The target is the PPC domain of AT-hook motif nuclear-localized protein 21 from Arabidopsis thaliana.

Target sequence: ANTLRAHILEVGSGCDVFECISTYARRRQRGICVLSGTGTVTNVSIRQPTAAGAVVTLRGTFEILSLSGSFLPPPAPPGATSLTIFLAGAQGQVVGGNVVGELMAAGPVMVMAASFTNVAYERLPLDEHEEHLQSGG

The starting design is a 72-residue minibinder: GLVVYEMEPEDMFRIMLKEEPLQDKLIDNPEIFELFKEALKDKKDVDIDEADKEVEEAAKKREEREKEEEEN

Predicted complex (target, then binder):
């Protein structure tokens, strides 16, 4: 059965947010959908969403404006694990993209996430199939 | 490292339906929206039909904004 759970993940200062969530997904053997995040991160590298896909390393500490993504434990389709972040600089400037490499917490980072079993991510129209199964398919 | 706090899925769902950036998450990831709806279909204090309506309206508003920006 599909069992969805809701979590707040607190990643301690000096810890890699990406690695912490990835490890949690593997240890629990559950997919993790990252819905939001708050806190500060440091020296973030991101791939911007422009056509060139340039990687920019942002030196210093930035406030998280949004954090989203998904983490799937093996076996998972290519590209199934990703993390997208938008950041505010000290003067309010906004920059964002896909996290490349570490996402180091500068202070505690709080992540709102949902988890689910691997079966739930098959990408079949599950609610349609459940209706069909009632008819004896 | 990591400290994990549990919360009720219906509480998280309500937050997602209320906050515009999280509504966008449901619009862009219909499989996630369906997982929440399936998990909560038997909860008396969660209105699945209202949730569908809210996400549909959020999607319409976003589509209208994108058309205006494209024309400018």
């Amino acid at each position: 059965a599909n069992t969805l759970r809701a979590h707040i993940l607190e990643v301690g200062s000096g810890c890699d947010v990406f690695e912490c969530i990835s490890t949690y997904a593997r240890r629990r053997q559950r997919g993790i959908c990252v819905l939001s995040g708050t806190g500060t991160v440091t020296n973030v590298s991101i791939r911007q969403p422009t056509a060139a896909g340039a990687v920019v390393t942002l030196r210093g500490t930035f406030e998280i404006l949004s954090l989203s993504g998904s983490f799937l434990p093996p076996p998972a389709p290519p590209g199934a694990t990703s993390l997208t972040i938008f950041l505010a600089g000290a003067q309010g400037q906004v920059v964002g993209g896909n996290v490349v490499g570490e996402l180091m917490a500068a202070g505690p980072v709080m992540v709102m996430a949902a988890s689910f079993t691997n079966v739930a991510y098959e990408r079949l129209p599950l609610d349609e199939h459940e209706e069909h199964l009632q008819s004896g398919g | 490292g990591l400290v994990v706090y549990e919360m009720e899925p219906e509480d998280m769902f309500r937050i997602m339906l209320k906050e515009e950036p999280l509504q966008d998450k449901l619009i862009d990831n219909p499989e996630i929206f369906e997982l929440f709806k399936e998990a909560l279909k038997d909860k008396k204090d969660v209105d699945i039909d209202e949730a569908d309506k809210e996400v549909e309206e959020a999607a319409k508003k976003r589509e209208e904004r994108e058309k205006e920006e494209e024309e400018n």

The site on the target includes a strand running from Ala6 to Val11 and a nearby helix bearing Cys20 and Tyr24. It continues across a largely nonpolar surface formed by Leu4, Cys33, Leu35 and Met112 to Phe116, with Ser66 and Ser68 alongside.

All structures and outcomes here are computed; no binding was measured. Each variant places mutations in the best design so far and is compared with it.

## Variant 1: M7F+E38K

Binder Met7 makes a backbone hydrogen bond with target Ala6 and rests against Ala6 and Ile8, while binder Glu38 has no stable contact. M7F+E38K is expected to weaken binding greatly. The binder can no longer be placed reliably, so there are no contacts to interpret. A rigid ring may not fit where methionine does, though E38K could contribute. Both mutations are dropped.

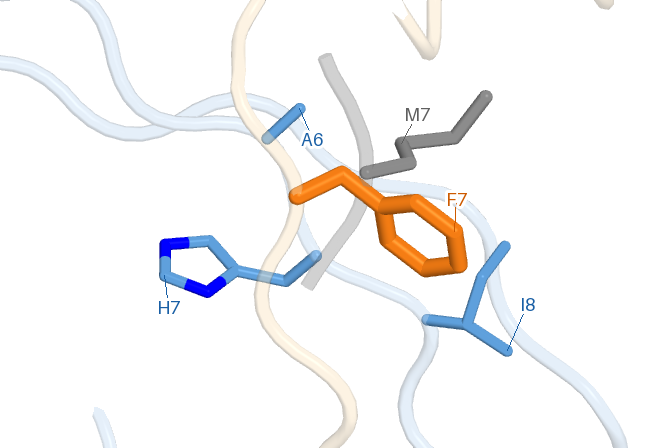
M7F beside target Ala6, His7 and Ile8, with the old side chain in gray, the new one in orange and target residues in blue. In every panel, a dashed line is a polar contact in that particular model; a bond that most other predictions lack is treated as absent in the text.

## Variant 2: G1Q+M16L+E31F

In the binder, Gly1 bonds to the backbone of target Gly12, Met16 touches target Leu35, and Glu31 has no lasting partner. This variant shows improved predicted binding and becomes the best design so far. Gln1 and Leu16 preserve the old contacts, while Phe31 reaches target Phe116, Ala120, Tyr121 and Leu124. Covering that nonpolar patch is the likeliest benefit, although no mutation is tested alone.

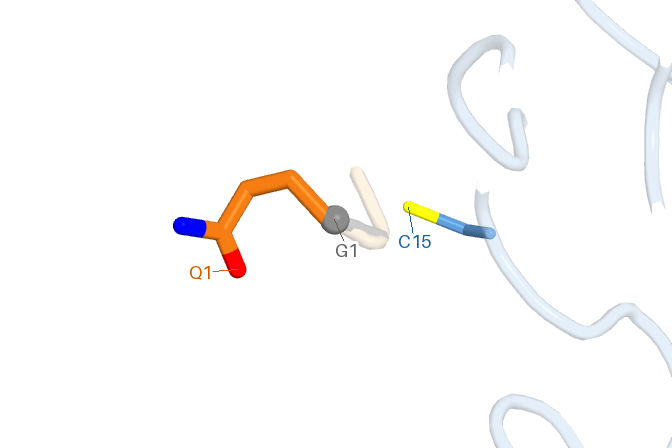
G1Q near target Cys15.

## Variant 3: Q1G+M12L

Binder Gln1 bonds to target Gly12, and Met12, in the binder's first helix, lies on target Ala6, Met112 and Ala113. Introducing Q1G+M12L is predicted to leave binding about the same, and neither is kept. Glycine retains the backbone bond, which needs no side chain. Leu12 trades target Ala113 for Leu35, suggesting that either aliphatic side chain can cover this surface.

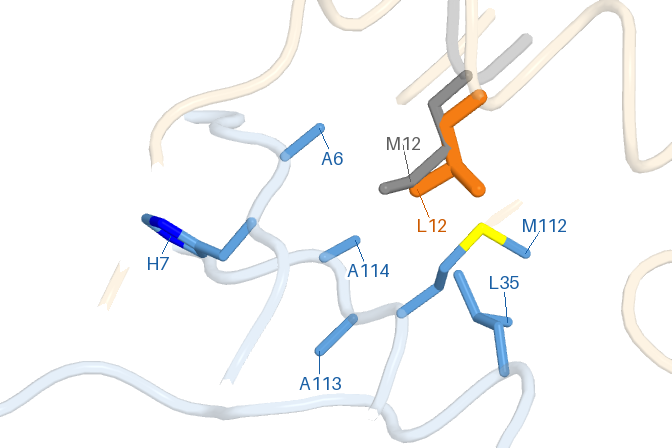
M12L among target Ala6, Leu35, Met112 and Ala113.

## Variant 4: V3T+E6D

On the binder's strand, Val3 pairs with the backbone of target Glu10, while Glu6 forms a salt bridge with target Arg5 and a hydrogen bond with His7. The V3T+E6D change slightly increases predicted affinity, and both mutations are carried forward. Thr3 keeps the pairing, Asp6 holds His7 without the salt bridge, and binder Phe36 picks up target Leu35. These shifts do not clearly explain the small gain.

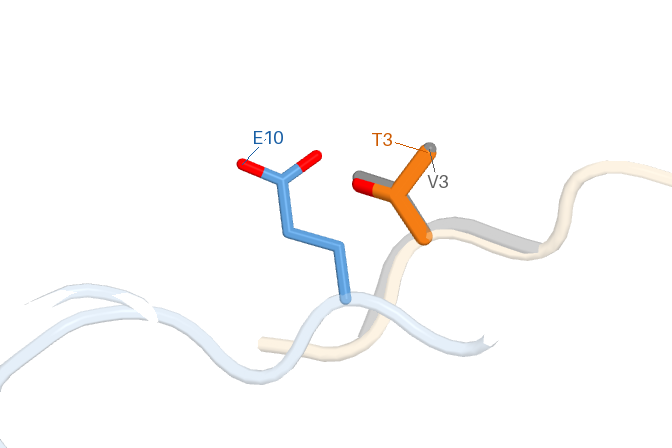
V3T beside target Glu10.

## Variant 5: D6Y+E38T

Binder Asp6 hydrogen-bonds to target His7, and binder Glu38 only grazes target Asn2. D6Y+E38T is expected to weaken binding and is set aside. Tyr6 leans on His7 and bonds to target Tyr24 and Arg28, but binder Val4 loses His7, and Thr38 finds no regular partner. The bulky ring may disturb the strand's fit despite its new bonds.

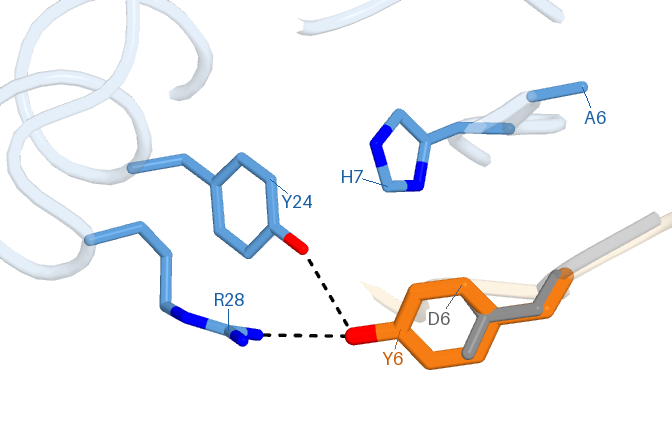
D6Y with target Ala6, His7, Tyr24 and Arg28.

## Variant 6: E10A+I48L

Binder Glu10 and Ile48, in the first and fourth helices, make no persistent contact with the target. The E10A+I48L variant shows essentially unchanged binding in the prediction and is not adopted. Neither replacement engages the target either, which probably explains the indifference.

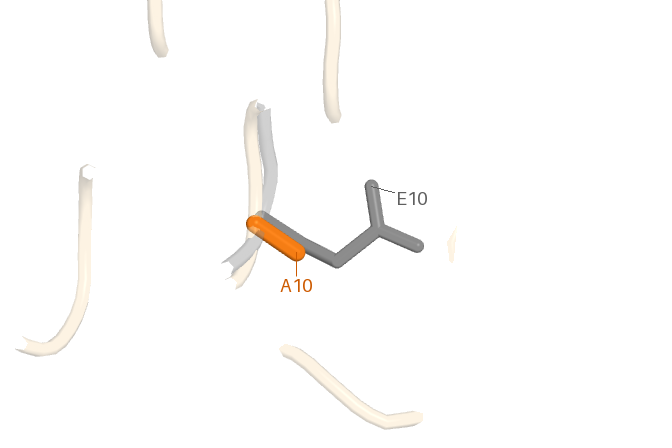
E10A in the binder, with no target residue near enough to draw.

## Variant 7: F31W+E38L

In the binder's third helix, Phe31 now sits against target Phe116 and Ala120, while Glu38 skims target Asn2. Introducing F31W+E38L is predicted to lower binding, so both are discarded. Trp31 keeps Phe116 and exchanges Ala120 for Tyr121, and Leu38 settles on Asn2. Elsewhere, binder Pro9, Lys25 and Phe36 lose contacts, hinting that the larger ring or the new leucine shifts the whole binder.

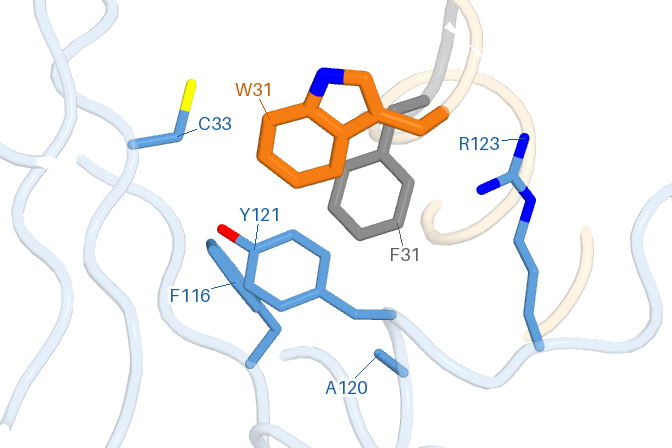
F31W near target Phe116, Ala120 and Tyr121.

## Variant 8: T3F+F31L

Binder Thr3 pairs with the backbone of target Glu10, and binder Phe31 touches target Phe116 and Ala120. The T3F+F31L change does not appreciably alter modelled affinity and is not kept. Phe3 maintains the pairing and also lies against Glu10, while Leu31 retains only Ala120. A smaller nonpolar residue may suffice at position 31, unless gains elsewhere, such as binder Asn29 meeting target Cys33, mask a loss.

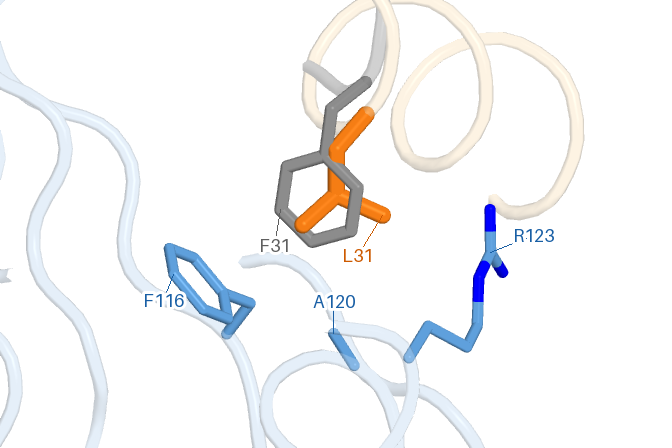
F31L near target Phe116, Ala120 and Arg123.

## Variant 9: D6Y+I32Y

Binder Asp6 bonds to target His7, while binder Ile32 nestles among target Leu4, Cys33, Ala114 and Phe116. D6Y+I32Y is expected to weaken binding, and the pair is dropped. Tyr6 repeats its earlier contacts. Tyr32 bonds to the backbone of target Gly69 but keeps only Cys33 of its nonpolar partners. That lost packing may be costly, though D6Y, common to two setbacks, is also suspect.

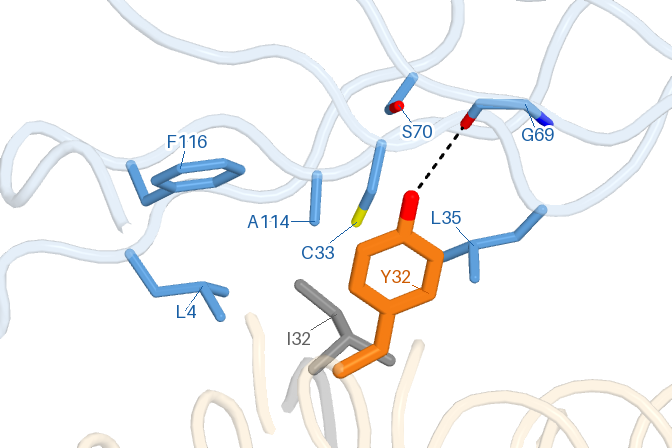
I32Y among target Leu4, Cys33, Gly69, Ala114 and Phe116.

## Variant 10: M7I+E54I

Met7, in the loop after the binder's strand, contacts target Ala6 and Ile8; Glu54, in its fourth helix, has no consistent partner on the target. The M7I+E54I variant shows improved computed binding and becomes the best design so far. Ile7 keeps the same packing and backbone bond, and Ile54 stays off the interface. The contacts do not explain the gain or show which mutation supplies it.

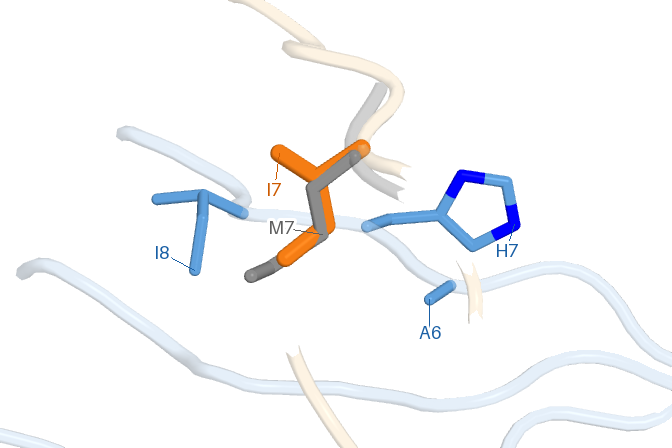
M7I beside target Ala6, His7 and Ile8.

## Variant 11: L2I+E8M+A39Q

Binder Leu2 rests on target Leu9, Cys20 and Tyr24, while binder Glu8 and Ala39 merely brush target Ala6 and Leu4, respectively. Introducing L2I+E8M+A39Q is predicted to leave binding much as it is, and none is retained. Ile2 swaps target Tyr24 for Val11, Met8 remains peripheral, and Gln39 hydrogen-bonds to target Asn2 and the backbone of Thr3 and Leu4. Such bonds may gain little because they replace bonds to water.

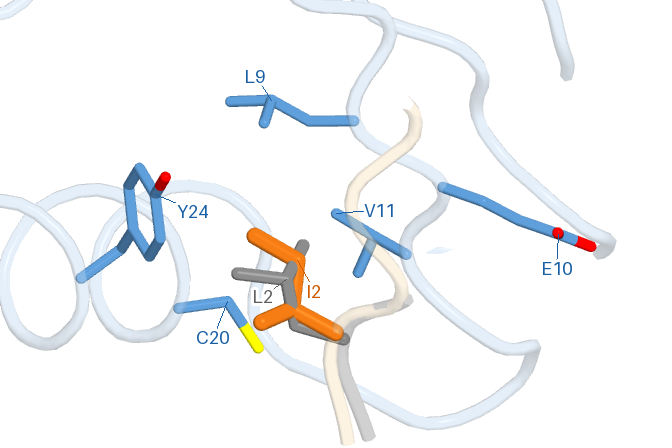
L2I among target Leu9, Val11, Cys20 and Tyr24.

## Variant 12: Q1H+K25R

Binder Gln1 contacts target Gly12 and Cys15. Lys25, in the binder's second helix, lies along target Leu35 and hydrogen-bonds to Ser68 and the backbone of Leu35 and Leu67. The Q1H+K25R change makes little difference to predicted affinity and is left behind. His1 keeps only the Gly12 bond, and Arg25 presses against Leu35 and Ser68 without the hydrogen bonds. Its broader packing may compensate for them.

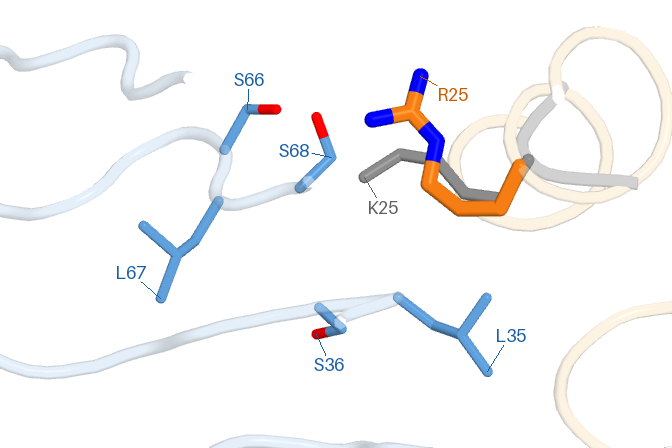
K25R near target Leu35, Leu67 and Ser68.

## Variant 13: M12R+I32Q

Binder Met12 covers target Ala6, Met112 and Ala113, and binder Ile32 touches target Cys33 and Phe116. M12R+I32Q is expected to weaken binding severely and is rejected. No dependable bound arrangement emerges. Burying a charge and a polar amide against nonpolar surface probably costs too much in lost hydration, but the two effects cannot be separated.

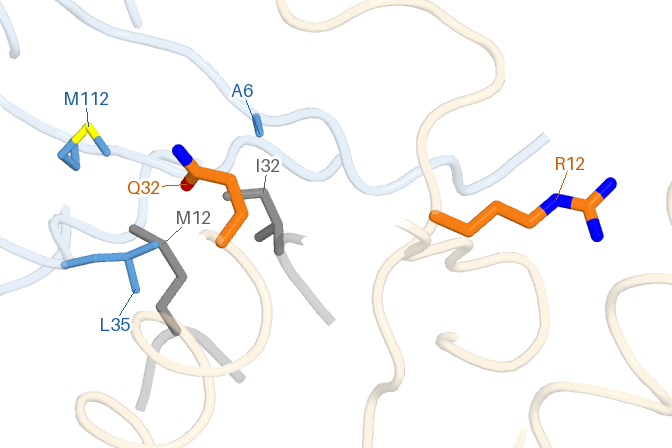
M12R+I32Q near target Ala6, Leu35 and Met112, with the old binder superimposed on the new pose.

## Variant 14: T3V+I7M+K25R

Binder Thr3 pairs with target Glu10, Ile7 touches target Ala6 and Ile8, and Lys25 bonds to target Leu35, Leu67 and Ser68. This variant shows roughly unchanged predicted binding and is not carried forward. Val3 and Met7 keep those contacts, and Arg25 again trades hydrogen bonds for packing. Since two starting residues return at no evident cost, the earlier gains cannot safely be credited to Thr3 or Ile7 alone.

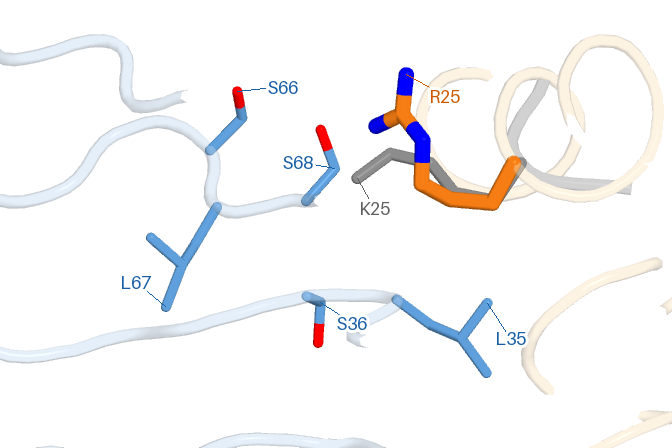
K25R with target Leu35, Ser36, Ser66, Leu67 and Ser68.

## Variant 15: V4F+L22M

Val4, on the binder's strand, fits against target His7, Leu9 and Tyr24, and binder Leu22 touches target Met112. Introducing V4F+L22M is predicted to lower binding, so neither stays. Both new residues keep the same partners, but binder Leu2, Pro9 and Leu16 lose target Tyr24, Leu4 and Met112, respectively. The phenyl ring may be too large for the space, nudging other residues out of position.

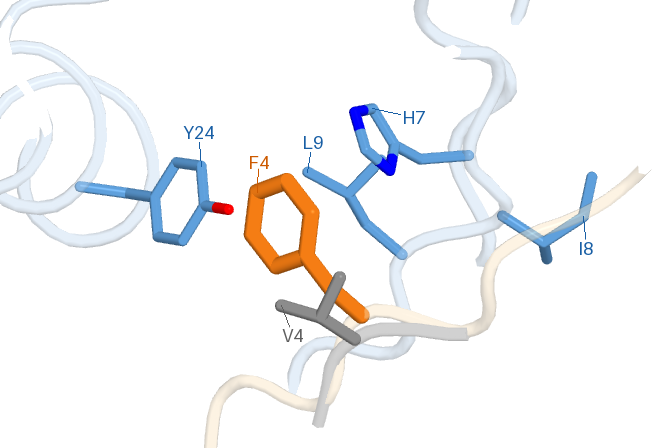
V4F beside target His7, Ile8, Leu9 and Tyr24.

## Variant 16: M12L+K25F

Binder Met12 lies on target Ala6, Met112 and Ala113, while binder Lys25 bonds to target Leu35, Leu67 and Ser68. The M12L+K25F change sharply decreases predicted affinity and is discarded. Leu12 still covers nonpolar surface, but Phe25 lies on target Cys33 and Leu35 with no hydrogen bonds, and binder Phe31 loses target Phe116. Because M12L is tolerated in variant 3, K25F is the likelier cause. Arginine loses those bonds without apparent harm, so charge or flexibility may matter more than the bonds themselves.

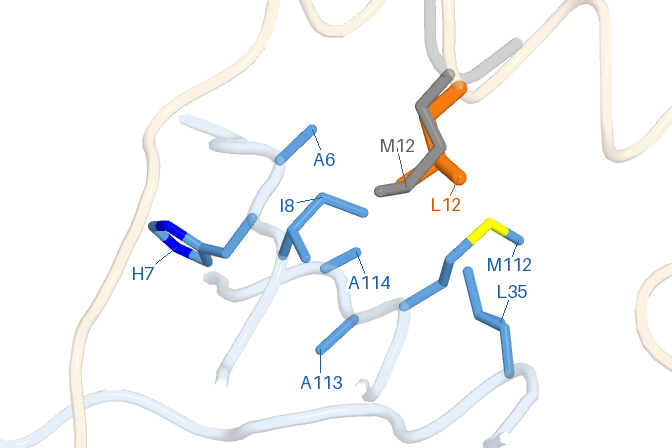
M12L among target Ala6, Leu35, Met112, Ala113 and Ala114.

## The best design and what the target favors

The best design overall is variant 10, which carries G1Q+V3T+E6D+M7I+M16L+E31F+E54I. It is predicted to bind far better than the starting design, through a confidently modelled interface.

Final sequence: QLTVYDIEPEDMFRILLKEEPLQDKLIDNPFIFELFKEALKDKKDVDIDEADKIVEEAAKKREEREKEEEEN

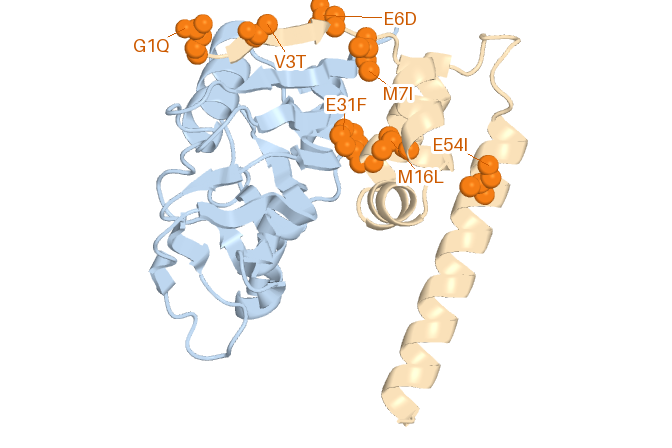
The final complex, with the target in pale blue, the binder in pale orange and side chains that differ from the start as orange spheres.

The predictions favor a binder that pairs with the target's strand, using the backbone of positions 1, 3, 5 and 7 to bond with target Gly12, Glu10, Ile8 and Ala6. Positions 1 and 3 accept varied side chains. The better designs have leucine or isoleucine at 2, compact valine at 4, an acidic residue at 6 beside target His7, and isoleucine or methionine at 7.

From the binder's helices, they favor aliphatic residues at 12, 15, 16 and 22 around target Met112, and nonpolar residues at 31, 32, 35 and 36 across target Leu4, Cys33, Ala114 and Phe116. Position 25 does best with a long, flexible, positive side chain near target Leu35 and Ser68.

Because mutations come in groups, each individual warning is an inference. With that caution, the predictions argue against aromatic rings at 4, 6, 7, 25 and 32, tryptophan at 31, and charged or polar residues at 12 and 32.